The target is a cupin domain-containing protein from Acidimicrobiales, or possibly one domain of it, with the sequence: MAQHSSLDPQRTFLHLAPGGDAERLDATAPGFWQSLAEHDLDGRLFGVVGMDQDSHWEMHPGGDEVLVGLSGSIQIVLDLGDEAEPATLEAGQMCVVPCGVWHRLVVNEPGQLLFATPGPTTQHRSLTEHTNLRTAAPESSA

The starting design is a 66-residue minibinder: SEEEEEEEEEREEMINFAKKLSEAQEAVRNGDKERARRLLKELMKNPKFAGRFSKGLMSVYSALKQ

Structure prediction before any mutation:
Amino acid sequence: MAQHSSLDPQRTFLHLAPGGDAERLDATAPGFWQSLAEHDLDGRLFGVVGMDQDSHWEMHPGGDEVLVGLSGSIQIVLDLGDEAEPATLEAGQMCVVPCGVWHRLVVNEPGQLLFATPGPTTQHRSLTEHTNLRTAAPESSA
Amino acid sequence: SEEEEEEEEEREEMINFAKKLSEAQEAVRNGDKERARRLLKELMKNPKFAGRFSKGLMSVYSALKQ
């Protein structure tokens, strides 16, 4: 990690590796998303993105996603099979999106969102694990 | 095996999606908003991988609002 400078998290993302390292990624580099798709990241991509428009439906088969509102107001809509009640993410609030759960971000007021998101490259698990990706802790027992 | 071939084909499709997304991001950074919008429209015709690259898509959409 850089010991003598701060980083702009919109320009520099981190790969938070499972072993604990925080590896810098230049999010402004040509071909950045292509490079991520070509290399299997087994940790989390960490950074900040501007939210000015509602997202499409999303799902991350590689693990839980953490979102923190930095400014503005964003609703997190989870597709849980029931009438989902959106959780509003105001500045300073945090939400965990469970692995394998389809979700959508609805922008109430444009702002910035900090994310820690599993890498994009887990193709087969995304389709086959749609309903049960988290399985780690059944609700009825511990 | 046939399952391994399907996995490789889907991975190639995902990489191609990510390549176009990177091109849209570069177009926005170069001020070519018309090209970026065209690339986004093309990407969303097949949204299969949109959720995996939502942060990249959001970044491009946000830049187009300026």

Every structure and outcome described here is computed, and none has been tested in the laboratory.

The site spans a helix, several strands and the loops around them. Binder helix 1 lies along the target helix bearing W33, Q34, A37 and E38. Binder helix 3 meets the strands at target V49, M51 and F115, and makes polar contacts with the target's acidic D52, E58 and E65. Helix 2 reaches target H56. Each design is made from the best one so far, called the parent, and is compared with it. All swaps are in the binder.

The first design makes the swap S59Y in helix 3, for a large predicted gain. The serine only grazes target V49. The tyrosine rests against target Q10, F13, A27, W33 and V49 and hydrogen-bonds to the backbone of Q10. The binder shifts, and its E7 stops packing against target H124, but filling a largely hydrophobic hollow appears to outweigh this. The design becomes the parent.

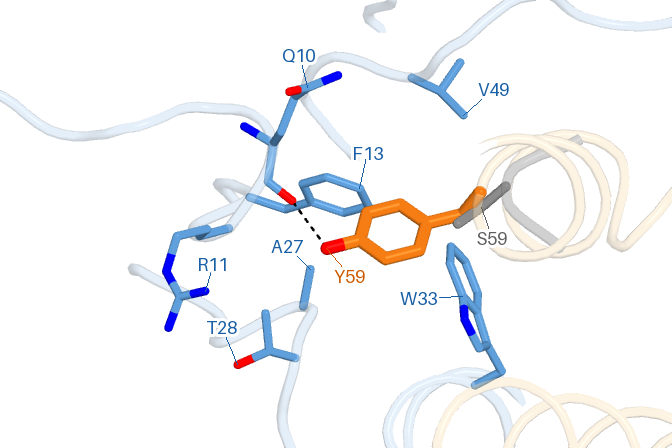
S59Y, with the old side chain gray, the new one orange, and target residues including Q10, F13, W33 and V49 blue. In every panel, a dashed line is a polar contact in that particular model; the text follows the consensus of the predictions, so the two can differ.

R37E, Y59L and Y61F together are computed to be strongly unfavorable. Leucine at binder position 59 keeps only the contact with target V49 and has no hydroxyl to offer the Q10 backbone. Position 37, in helix 2, stays clear of the target, and either ring at 61 touches target Q53. The emptied hollow is the likeliest cause, though the swaps are not separated.

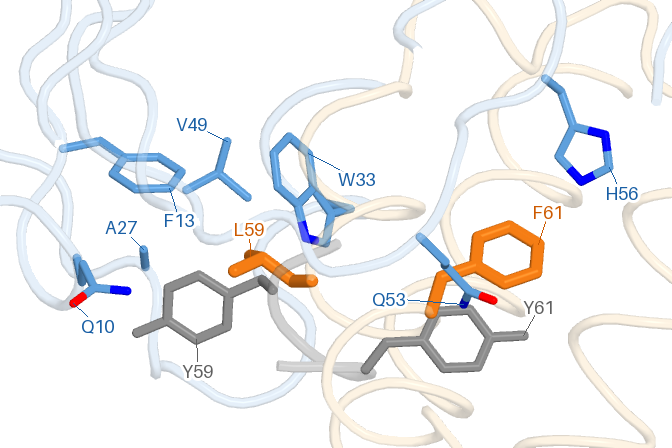
Y59L and Y61F, with target F13, W33, V49 and Q53.

Combining I15H, S22W and F49L is predicted to be severely damaging. In the parent, binder I15 touches target E38, while F49 has no lasting contact. Binder S22, in helix 1, sits against target G31 and hydrogen-bonds to the backbone of W33 and Q34. The variant cannot be placed reliably, so its contacts are unknown, but tryptophan plausibly lacks room where serine comes so close to the main chain.

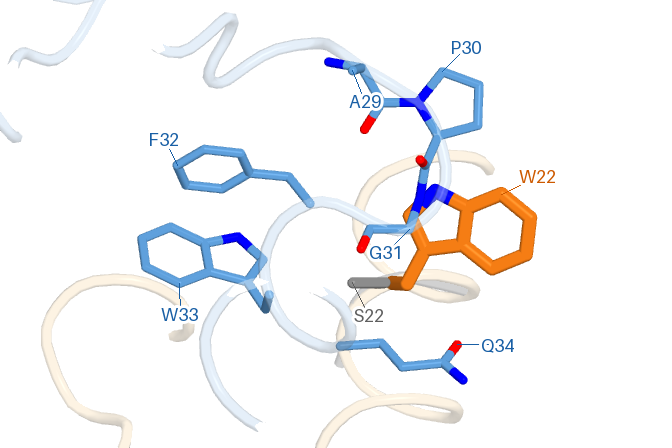
S22W laid onto the parent's pose, beside target G31, F32, W33 and Q34.

K48E, R52G and M58F, all in helix 3, give a large predicted loss. Binder E48 picks up target L127, and F58 adds target S55 and L105 to the methionine's contacts with V49 and M51. Glycine at 52, however, gives up the arginine's hydrogen bond to the backbone of target P120. Binder Q25 and Y59 also lose their bonds to the target backbone, so the added packing may come at the expense of the fit elsewhere.

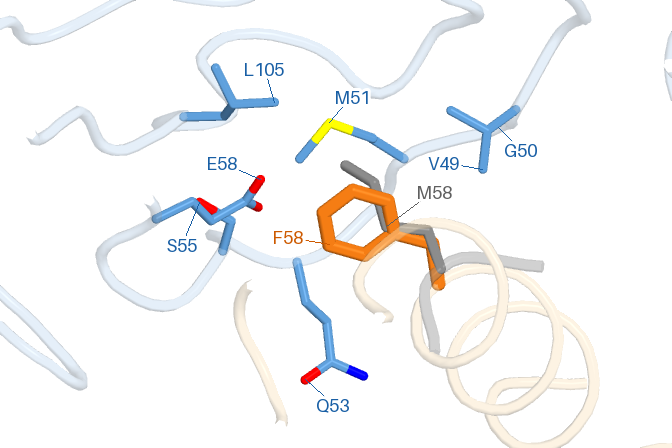
M58F among target V49, M51, S55 and L105.

A design with S22Y, Q25N and A50L is predicted to destabilize the complex greatly. It yields no trustworthy pose, leaving only the parent as a guide. There, binder Q25 hydrogen-bonds to target W33 and the backbone of A27, and binder A50 lies against target H56. Asparagine may be too short for those bonds, and the larger residues at 22 and 50 may crowd the target.

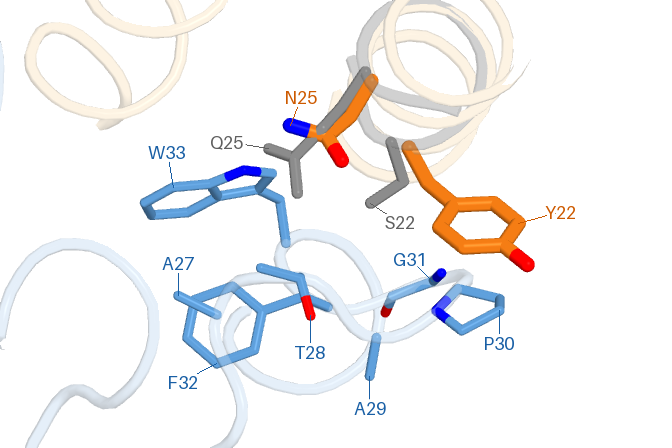
S22Y and Q25N laid onto the parent's pose, near target A27, G31 and W33.

With M14E, R29K and G51P, predicted binding diminishes sharply. The parent's M14 touches target A37, its R29 skims target T28, and its G51 lies lightly against target H56, W57, E58 and H124. The variant's placement is uncertain. Proline could distort helix 3, and glutamate could be a poor partner for the nonpolar A37, but neither can be singled out.

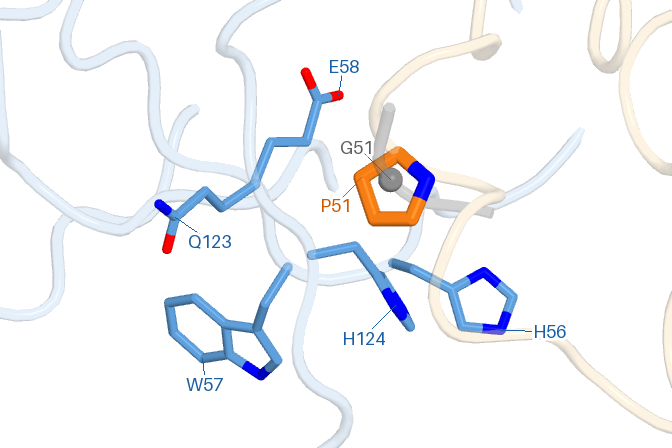
G51P laid onto the parent's pose, with target H56, W57, E58 and H124.

The set S22F, F53D and S62D is computed to be highly unfavorable, and again no dependable pose emerges. Besides putting a ring at 22, it replaces binder F53, which touches target A37, and binder S62, which touches target G50 and hydrogen-bonds to D52. Crowding at 22, lost hydrophobic contact and repulsion from the target's acidic residues are all possible causes.

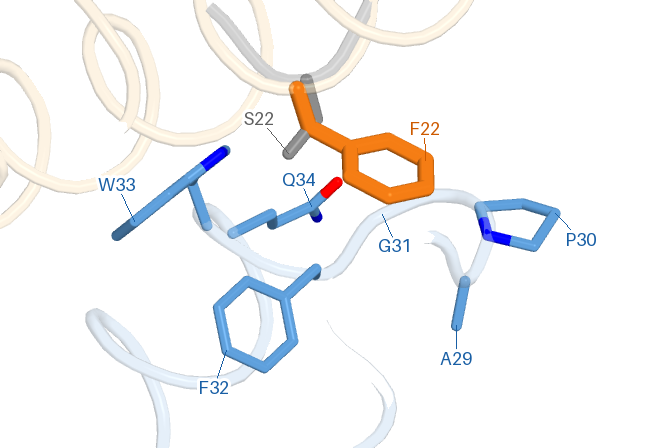
S22F laid onto the parent's pose, beside target G31, W33 and Q34.

M44K, alone in helix 2, is predicted to be tolerated. Like the methionine, the lysine lies against target H56, and it adds a backbone hydrogen bond to that residue and another bond to target Q53. Meanwhile binder S62 loses its bond to target D52. With no clear net change, the parent is kept.

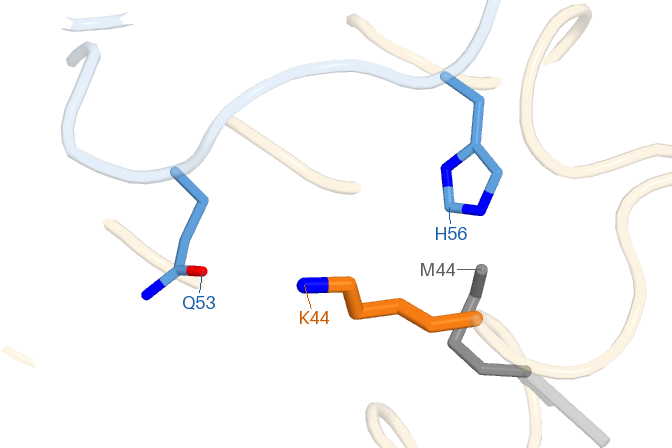
M44K with target Q53 and H56, the parent laid onto the new pose.

The single swap S62E in helix 3 brings a large predicted loss. The serine's contacts with target G50 and D52 disappear, and the glutamate finds no steady partner. The binder shifts, parting its A50 from target H56 and loosening Y59 from target Q10. Since the previous design loses the D52 bond without harm, the likelier trouble is the glutamate's length or its negative charge near an aspartate.

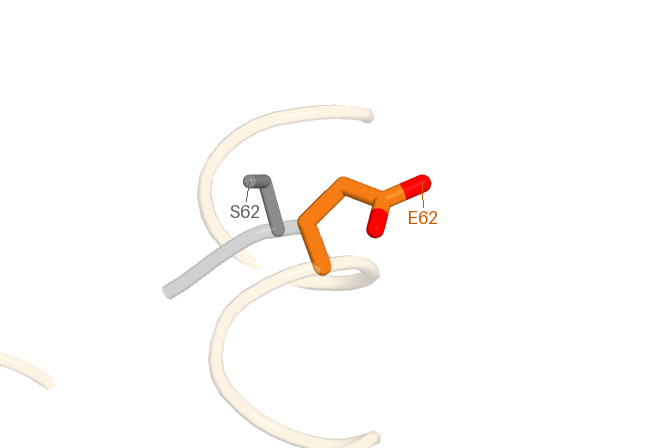
S62E, the parent laid onto the new pose, with no target residue near enough to draw.

K19T, K48L and G51H are together predicted to diminish binding. Binder position 19 still touches target Q34, and 48 remains out of contact. Histidine at 51 reaches target E58, M59 and W102, where glycine makes only glancing contact, but binder Y59 no longer packs against target W33. A side chain at 51 may disturb the seating of helix 3.

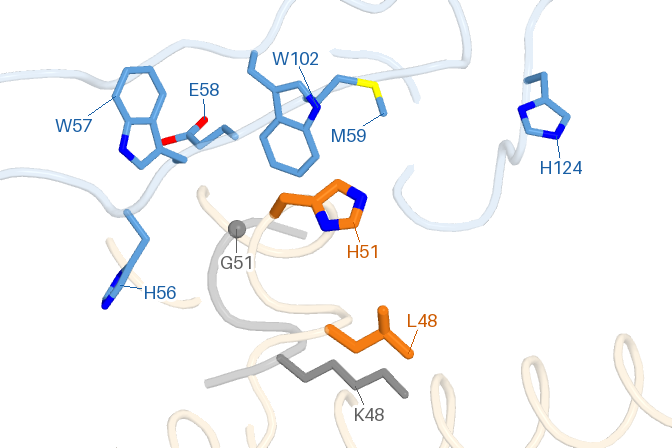
G51H and K48L, with target H56, E58, M59 and W102.

E9R, K19R and P47E are together predicted to boost binding. Arginine at binder position 19 touches target Q34 as lysine does, and positions 9 and 47 have no steady contact before or after. Elsewhere, binder M14 gains target T121 and binder F53 gains target P120. These modest changes do not clearly explain the result, although removing a proline might let helix 3 settle differently. All three swaps pass into the new parent.

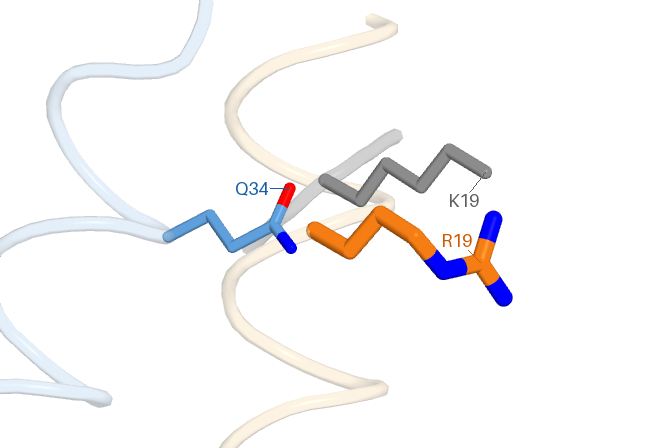
K19R beside target Q34.

On this parent, M44K is again computed to be neutral. The lysine preserves the contact with target H56 and adds a backbone hydrogen bond to it, while binder M14 trades target T121 for A37. The long aliphatic stem of lysine seems an adequate stand-in for methionine. The parent stays as it is.

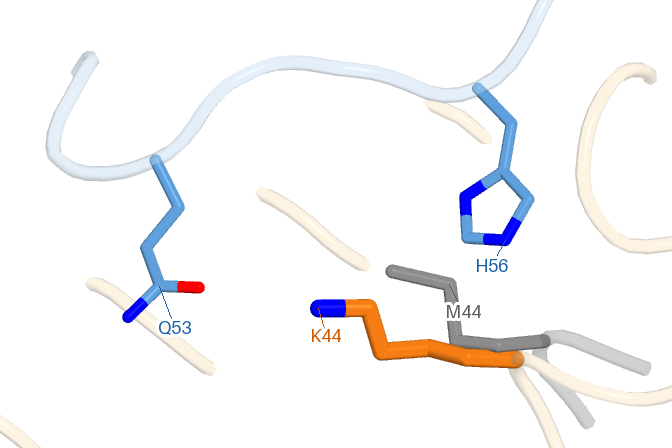
M44K beside target Q53 and H56.

R11H, R19A and M58Y produce a large predicted loss. In the parent, binder R11 hydrogen-bonds to the backbone of target E38, R19 touches target Q34, and M58 touches target M51 and L105. No reliable pose shows what replaces these contacts. Removing the arginines may loosen helix 1, and tyrosine at 58, like phenylalanine earlier, may be too bulky against the strands.

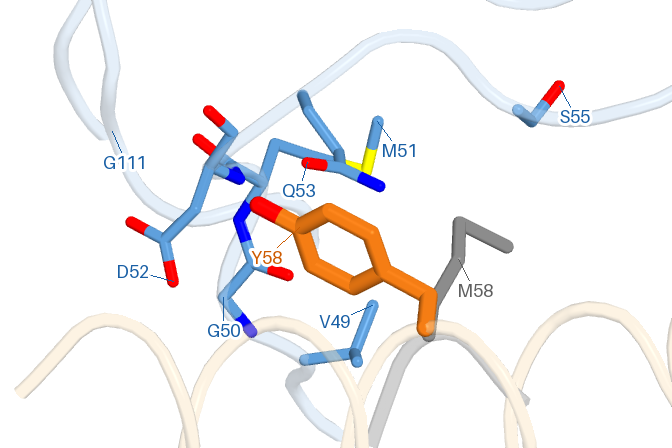
M58Y laid onto the parent's pose, near target V49, G50, M51 and S55.

The combination of R29N, G51L and S54A is computed to be unfavorable. Binder position 29 loses a hydrogen bond to the backbone of target T28, and alanine at 54 touches target E58 without the serine's hydrogen bond. Leucine at 51 meets target E58, M59 and W102, as histidine does in the earlier design. Either the lost bonds or the added bulk could be responsible.

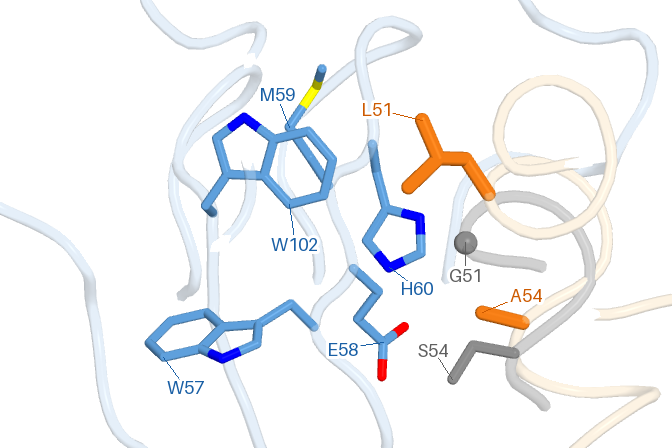
G51L and S54A, with target W57, E58, M59 and W102.

Q25E, by itself in helix 1, is predicted to be severely damaging. Glutamine hydrogen-bonds to target W33 and the backbone of A27, whereas glutamate hardly reaches either, and binder A18 also loses its contact with W33. The two side chains are nearly the same shape, but an amide can donate a hydrogen bond to a backbone carbonyl and a carboxylate cannot. That difference, with the cost of partly burying a charge, probably explains the loss.

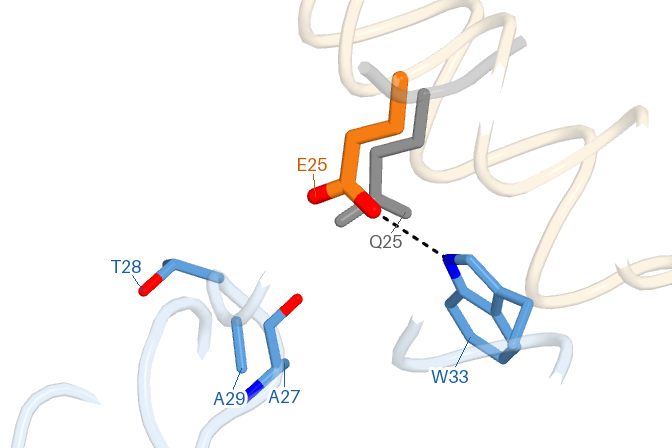
Q25E with target A27, T28, A29 and W33.

M44Y, Y59M and K65R are predicted to destabilize the complex. Methionine at binder position 59 retains target F13 and W33 but gives up Q10, A27 and V49, and binder Q25 loses its bond to W33. Binder Y44 makes a backbone hydrogen bond to target H56 in place of packing, and R65 still touches target D52. A new bond from binder Y61 to target Q53 apparently cannot offset the poorer filling at 59.

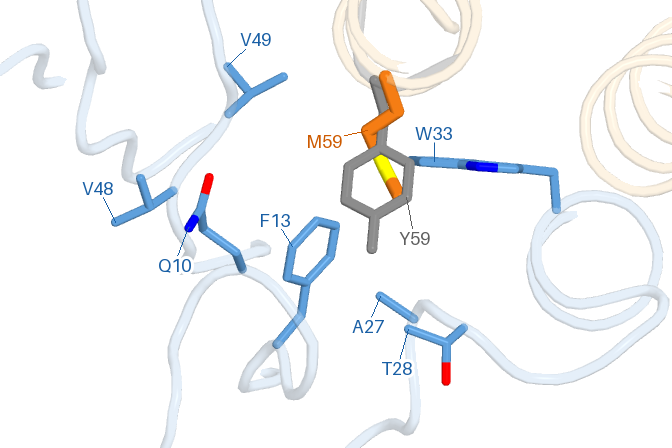
Y59M among target Q10, F13, A27, W33 and V49.

The lone swap M44L is predicted to be tolerated. Leucine rests against target H56 just as methionine does, which suggests that this contact asks for little more than an aliphatic surface. The parent is retained.

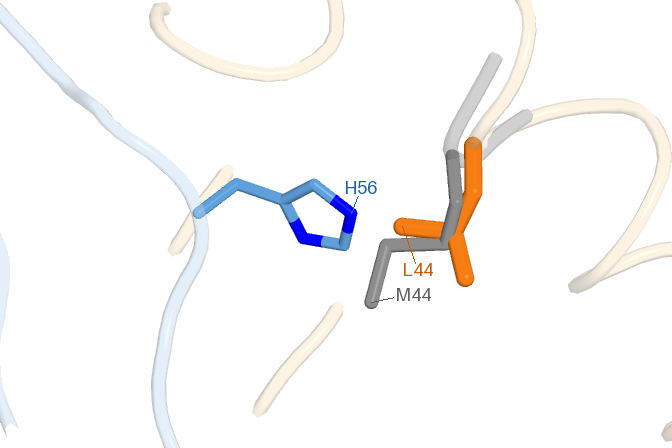
M44L beside target H56.

Y59W is computed to be strongly unfavorable. Tryptophan merely brushes target Q10 and T28, losing both the tyrosine's backbone hydrogen bond and its packing against F13, A27, W33 and V49. Binder Y61 gains a contact with target D52, to little apparent effect. Being aromatic is evidently not enough at 59, where the broader indole probably does not fit the hollow.

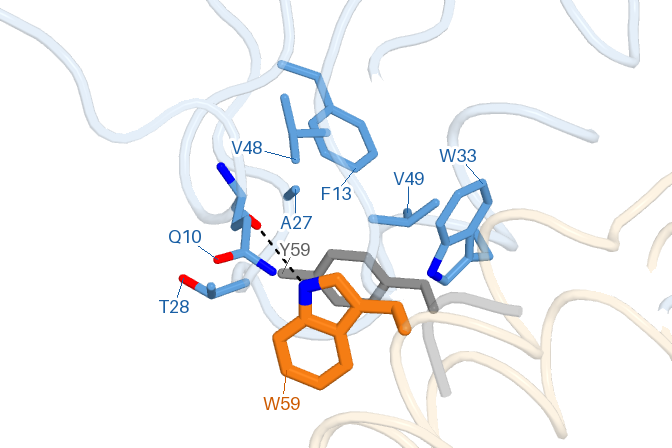
Y59W with target Q10, F13, T28, W33 and V49.

M44K, M58A and K65N together are predicted to be advantageous. Binder K44 again adds a backbone hydrogen bond to target H56, and N65 hydrogen-bonds to target D52, which the lysine only touches. Alanine at 58 gives up the methionine's packing against target M51 and L105. Binder S62 also loses its bond to D52, and S54 its packing against target E58. Because M44K alone is neutral, the gain presumably involves less bulk at 58, the new bond at 65, or the swaps acting jointly. All three are kept.

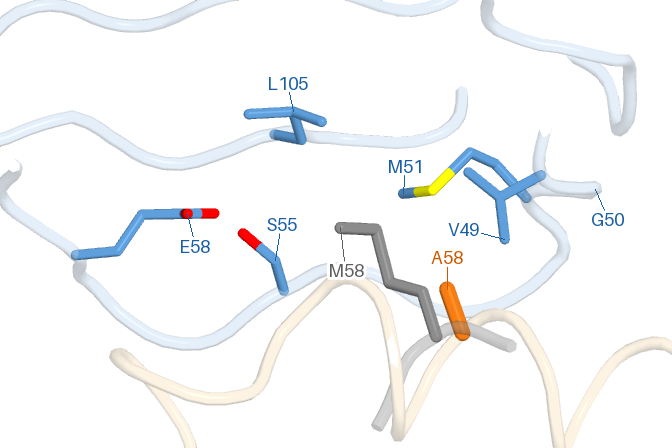
M58A with target V49, G50, M51 and L105.

This last design is the best overall and a large predicted gain over the start. It carries E9R, K19R, M44K, P47E, M58A, S59Y and K65N, and its interface is modelled with confidence: SEEEEEEEREREEMINFARKLSEAQEAVRNGDKERARRLLKELKKNEKFAGRFSKGLAYVYSALNQ

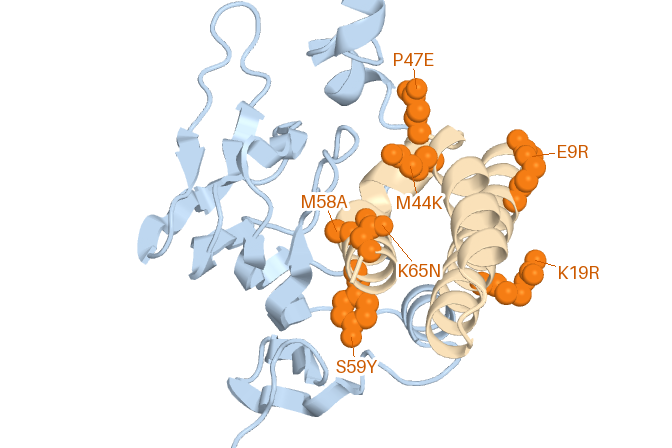
The whole final complex, with the target pale blue, the binder pale orange and the side chains that differ from the start as orange spheres.

Against this target, the predictions favor above all a tyrosine at binder position 59, with its ring among target F13, A27, W33 and V49 and a hydrogen bond to the Q10 backbone. Serine and tryptophan are far poorer there, and designs with leucine or methionine also lose ground. Binder position 25 favors glutamine, whose neutral amide bridges target A27 and W33. Position 62 favors serine over glutamate beside target G50 and D52. These preferences rest on single swaps and are the firmest.

Combined swaps point less certainly to small residues at other close approaches: serine at binder position 22 against the target backbone from F32 to Q34, glycine at 51, and alanine rather than an aromatic ring at 58. In the final model, binder A18, L21 and F53 supply nonpolar contact to target W33, A37 and P120. The target's acidic residues are met by cations or hydrogen-bond donors, with binder R11 at target D40, S54 at target E58, K55 at target E58 and E65, and N65 at target D52. Binder position 44 accepts methionine, leucine or lysine about equally. The predictions argue against carboxylates at 25 and 62, rings at 22 and 58, and bulk or proline at 51, even where a larger side chain makes new contacts.